A phenylalanine in a long loop near the target's C-terminus stands out in this site, which also takes in several strands and a helix. The target is a nuclear transport factor 2 family protein from Gammaproteobacteria, and the binder is a 67-residue miniprotein. Every structure and change in binding here is predicted, not measured.

The target: MADDIYQIQKLLYLYCEHLDRGDFEGMARLFANACLVTPGDNPDVLDDPAAIVAMYQAYTRIYPHTGTPGTKHTVSNPIIDISADGLSAVCRSYIVVFQGIEDFPLQPVVAGRNLDRFEKVDGQWRYSEREIVSEHFGNLSRHMLQPFGPDSIERGN

The starting design, and first running best: MRKVKVSEEEYEIQREASEEVAELFEEPGSVEELLEKLRRVKEEVLKKYGEPGVKALEAFKQAVNFV

Is R2→K/E8→K/F66→L a favourable change for binding? No, it is predicted to be unfavourable. In the binder's first helix, K8 loses the salt bridge to target R155. In its third helix, L66 keeps only target M55 and Y56 from a pocket that includes L36, T38, L46 and I132. Either loss could matter, while position 2 had little contact to lose.

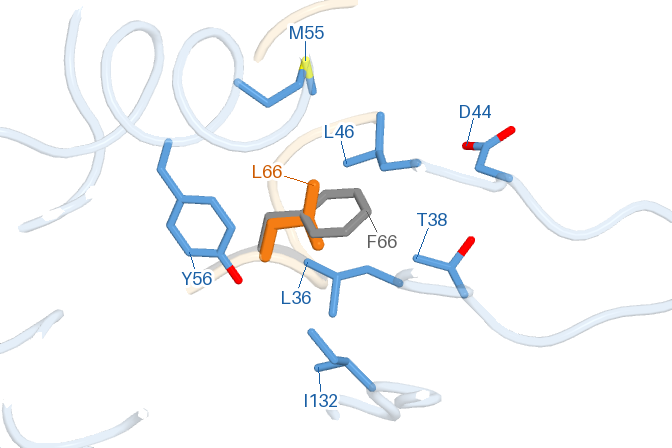
F66→L beside target L36, M55 and Y56, with the old side chain gray, the new one orange and target residues blue. The close-ups each come from a single predicted structure, whose polar contacts are dashed; only those that persist from model to model count as bonds in the text.

Does binding get worse or better with E12→F/R15→Q/A56→G? Worse, the prediction says. Binder F12 rests against target R155 but cannot pair with its charge as glutamate did. Q15 trades contact with target P150 for a hydrogen bond to the G149 backbone, and G56 lacks the methyl that met target F148.

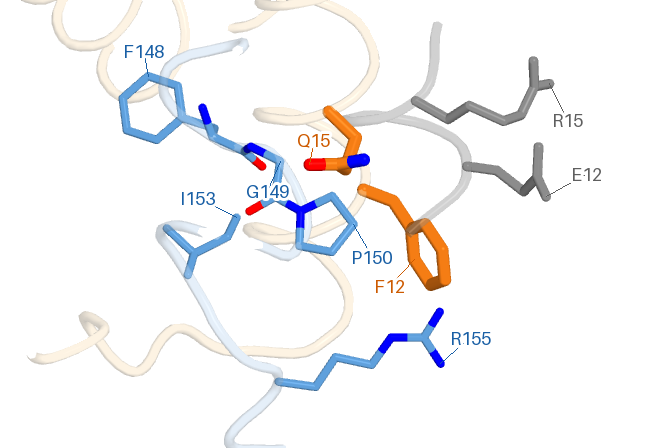
R15→Q and E12→F with target G149, P150 and R155.

True or false: V4→I/S18→G/F25→L/K61→M binds about as well as the running best? False; it is predicted to bind far better, and becomes the running best. Binder L25, in the first helix, keeps its backbone hydrogen bond to target L140, adds one to S141 and reaches Q146. Leucine may fit this loop better than a rigid ring, though no replacement is tested alone. I4 and G18 keep their backbone bonds, and M61 makes no lasting contact.

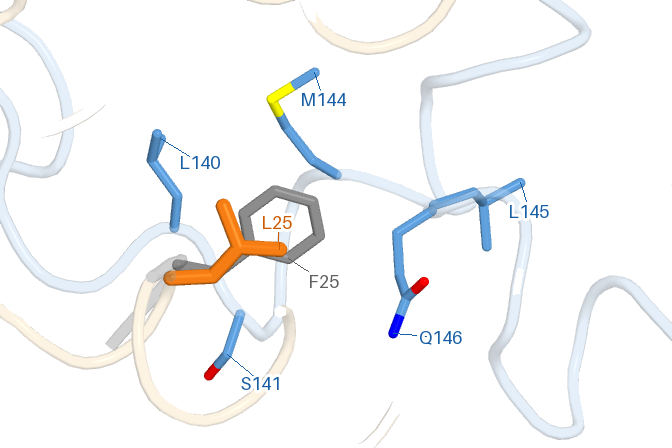
F25→L with target L140, S141 and Q146.

Would K3→E/K5→E/Y11→G/F60→I help binding? No, it is predicted to do great harm. Binder positions 3, 5 and 11 all let go, and the binder's short strand loses its backbone bonds to target S152 and E154. The new glutamates may repel E154, while glycine removes the ring lying against target I153 and R155. In the third helix, I60 keeps target Q146 but loses Y59, M144 and P147.

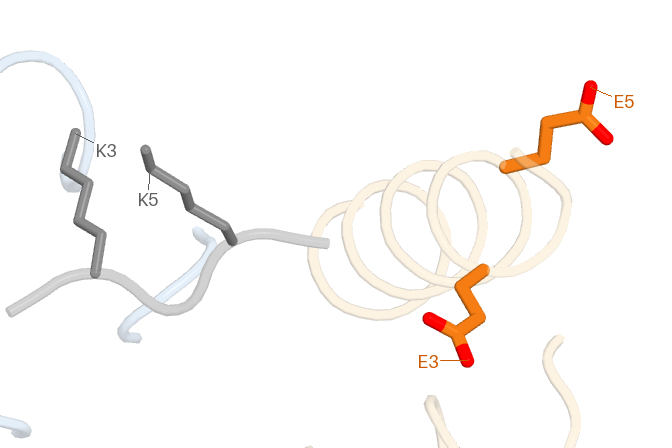
K3→E and K5→E, with the old binder laid onto the new pose and no target residue near enough to draw.

Which way does binding move with K5→M/E8→S/P28→I/E32→D? It is expected to worsen. Binder S8 still touches target R155, but the salt bridge is gone, a plausible cause. M5 and I28 keep their target neighbours, E154 and G138, and D32 gives up only a glancing contact.

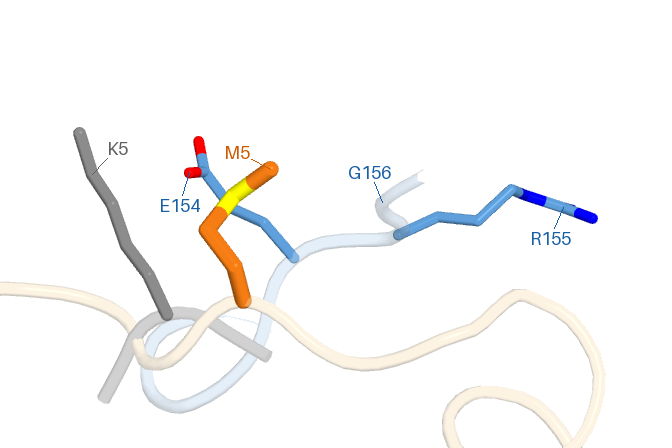
K5→M near target E154, R155 and G156, with the old binder laid onto the new pose.

Is it true that S7→N/Q14→T/L34→F leaves binding about equal? True, as modelled, so the running best stays. Binder T14 adds target I153 to its contact with F148, F34 meets target F137 as leucine did, and position 7 stays clear. The second helix apparently accepts either hydrophobic side chain at 34.

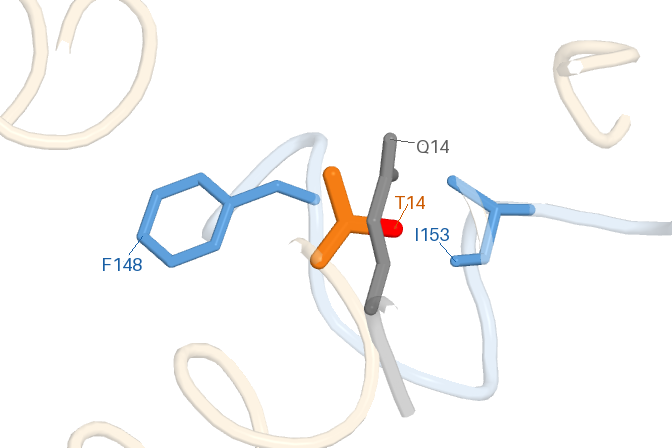
Q14→T with target F148 and I153.

Does K3→G/I4→M/K5→Q favour binding? It is predicted to be neutral, and is not kept. Binder G3 and Q5 only graze the target, and M4 loses the backbone bond to target S152 while keeping that to E154. The lysines therefore seem dispensable while the strand stays paired.

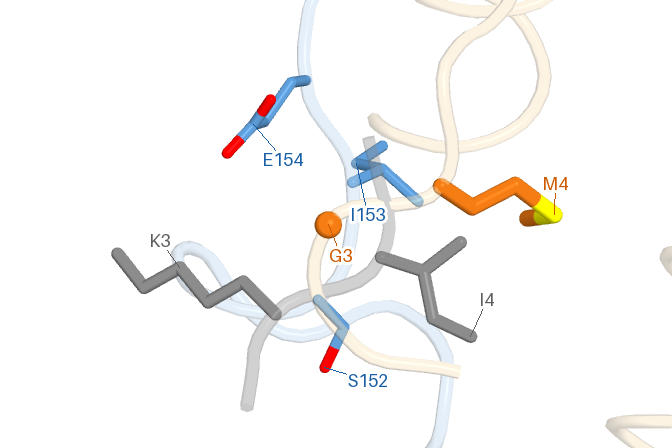
K3→G and I4→M near target S152, I153 and E154, with the old binder laid onto the new pose.

Is binding better or worse with K3→R/E8→Y/E12→R? Far worse, by prediction. Binder R3 gains a salt bridge to target E154, but positions 8 and 12 both lose theirs to R155. Removing both acids and adding a positive charge nearby probably outweighs the gain. Binder G18 and L25 also lose backbone bonds to target Q146 and S141.

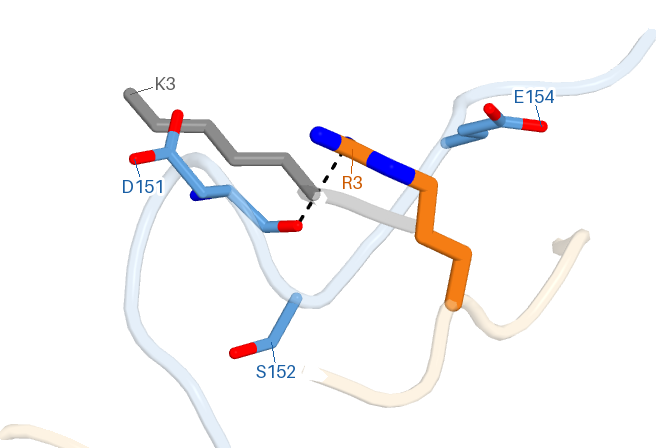
K3→R near target D151, S152 and E154, with the old binder laid onto the new pose.

Do V6→A/Q14→L/V31→H and the running best bind about equally? No; the variant is predicted to bind better, and is carried forward. Binder L14 lies against target I153 as well as F148, a good hydrophobic match. H31, in the second helix, keeps valine's contacts and adds a hydrogen bond to the target S134 backbone. A6 preserves the strand pairing. Both additions may help, but the credit cannot be divided.

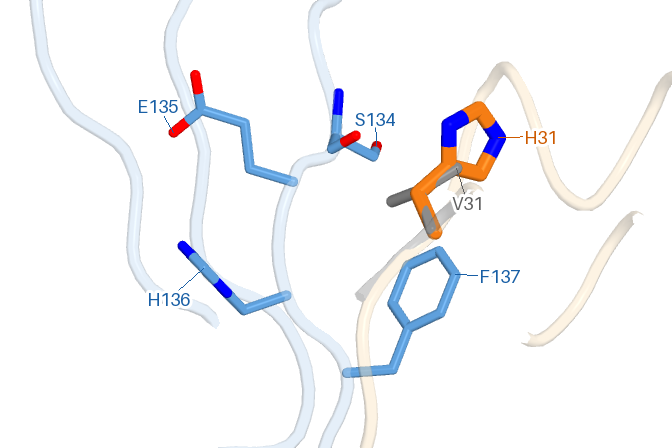
V31→H with target S134, E135 and F137.

Is I4→V/K5→R/E9→A/Q62→F a favourable change? It is computed to be neutral, and the running best stands. Binder F62 extends from target D44 onto L46 and M55, and R5 settles against E154. V4 keeps its backbone bonds but no longer reaches target F148, and A9 stays off the interface. Gains and losses may cancel.

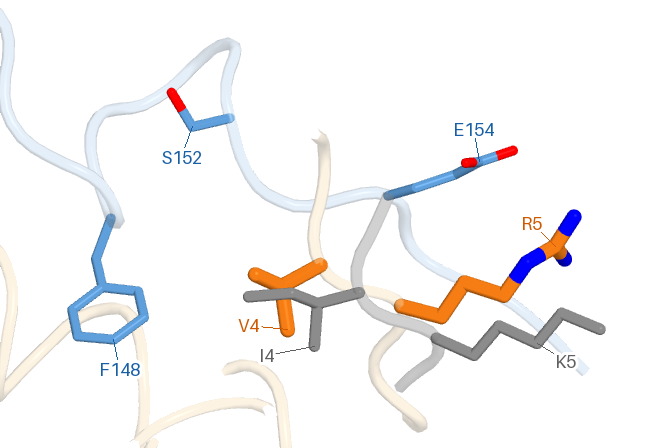
I4→V and K5→R with target F148, S152 and E154.

Does binding rise or fall with L25→N/L34→Q/F60→L/V64→K? It is predicted to fall sharply. Binder L60 keeps only target P147, losing Y59, M144 and Q146. N25, Q34 and K64 stay in contact, but put polar or charged groups against target L140 and F137, which probably suits those oily side chains poorly.

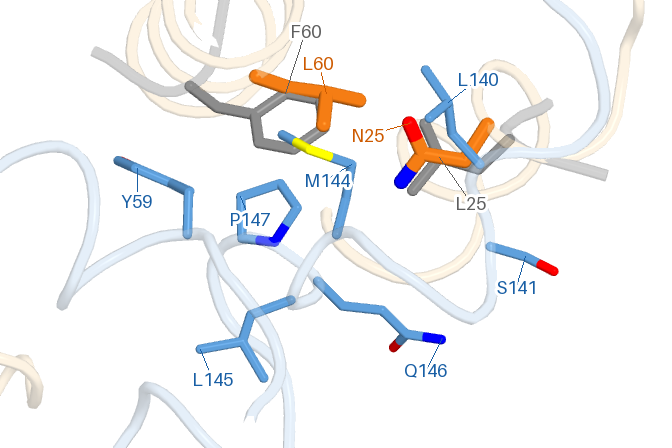
L25→N and F60→L with target Y59, L140, M144 and P147.

True or false: S7→Q/A17→V/S30→R/F66→S binds about like the running best? False; it is expected to bind worse. Binder S66 keeps target M55 and a backbone bond to Y56, but leaves L36, V37, T38, D44 and L46. The emptied pocket is the likeliest cause, since V17 still meets target F148 and positions 7 and 30 remain marginal.

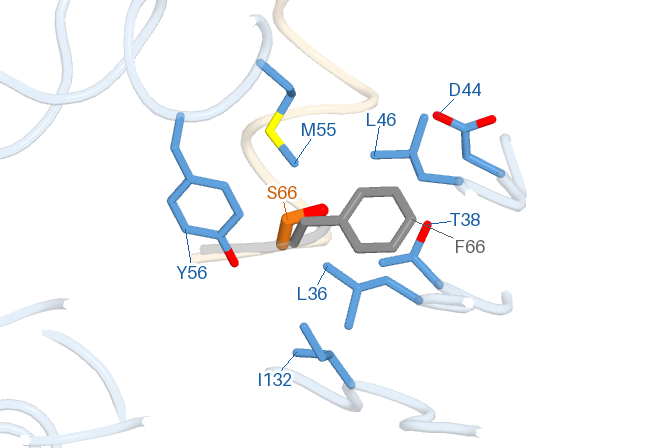
F66→S with target L36, T38, L46 and M55.

Would V21→I/S30→T/Q62→V be good for binding? Neither good nor bad, as predicted, so it is set aside. Binder I21 shifts from target Q146 to P147 and F148, V62 still meets target D44, and T30 only skims the surface. Binder H31 loses its bond to target S134, suggesting that bond is not essential.

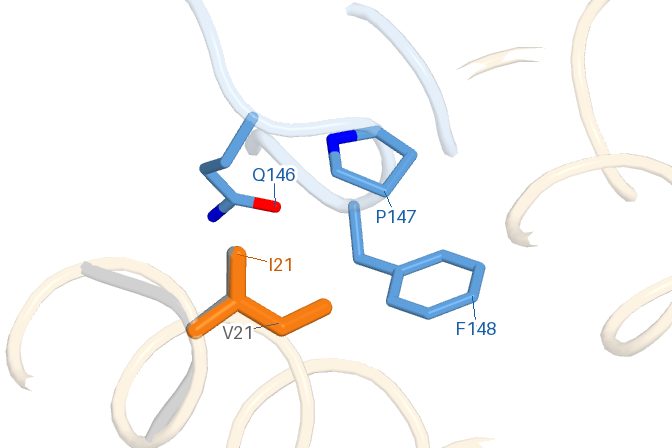
V21→I with target Q146, P147 and F148.

Does K3→E/K5→R/L34→S/V67→A weaken or strengthen binding? It weakens it in the model. At the binder's C-terminus, A67 no longer reaches target V110, F137 or M144, and S34 offers F137 little hydrophobic surface. R5 gains a salt bridge to target E154 while E3 loses touch with it. The thinner hydrophobic cover may be responsible.

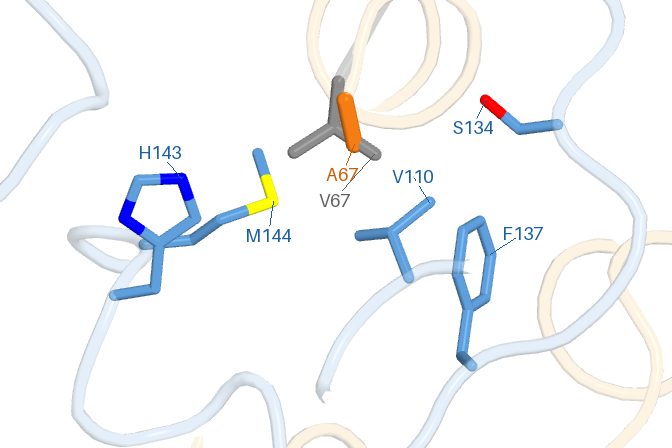
V67→A with target V110, F137 and M144.

Is it true that K3→R/Y11→F/F66→L binds about as well as the running best? True, by prediction, and it is not adopted. Binder R3 adds a hydrogen bond to the target D151 backbone. F11 keeps target I153 and R155, so the hydroxyl seems unnecessary. L66 reaches target L36, T38, L46 and Y56 this time, so leucine can serve here, and the first step's loss may owe more to E8→K.

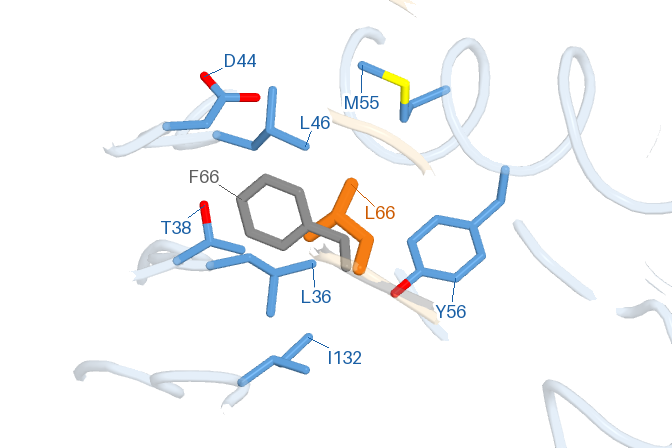
F66→L with target L36, T38, L46 and Y56.

Is E26→H/S30→T/Q62→F favourable for binding? It is predicted to be neutral, leaving the running best unchanged. Binder H26 swaps contact with target N139 for a hydrogen bond to S141, and T30 stays peripheral. F62 again reaches target L46 and M55, but binder F66 loses L46, so the rings may compete for the same surface.

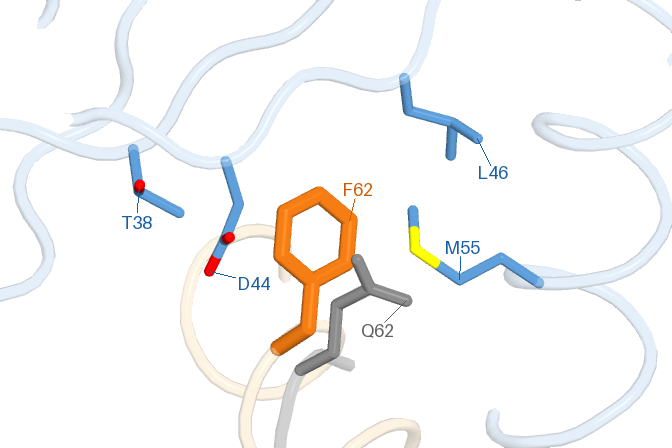
Q62→F with target D44, L46 and M55.

The overall best carries V4→I/S18→G/F25→L/K61→M and V6→A/Q14→L/V31→H. It is predicted to bind far better than the start, with a confidently modelled interface.

Its sequence: MRKIKASEEEYEILREAGEEVAELLEEPGSHEELLEKLRRVKEEVLKKYGEPGVKALEAFMQAVNFV

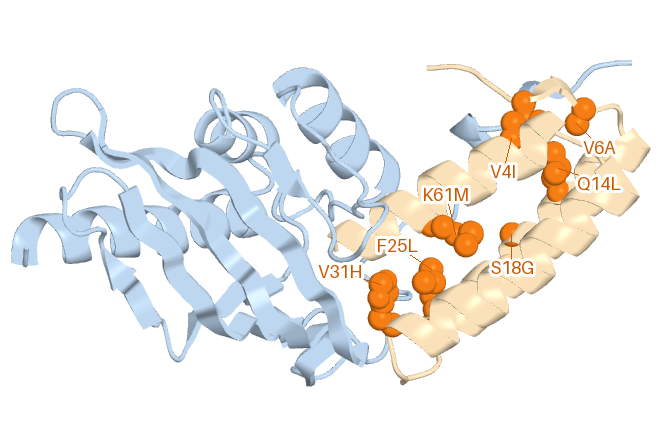
The final complex, with the target pale blue, the binder pale orange and side chains that differ from the start as orange spheres.

The predictions favor a binder that pairs its backbone with the target, through positions 4 and 6 along target S152 to G156, and through 25, 29 and 31 along target E135 to S141. They favor acids at binder 8 and 12, facing target R155, and an aromatic ring at 11. Target F148 is covered by hydrophobic side chains at binder 4, 14, 17, 56 and 57, while the best design places leucine at 25 and histidine at 31. Binder 60 appears to need phenylalanine, 66 a large hydrophobe, and 34, 64 and 67 hydrophobic bulk against target F137.

The changes to avoid, inferred from grouped replacements, are removing the acids near target R155, adding acids at binder 3 and 5 beside target E154, shrinking binder 11, 60 or 67, and making 25, 34, 64 or 66 polar.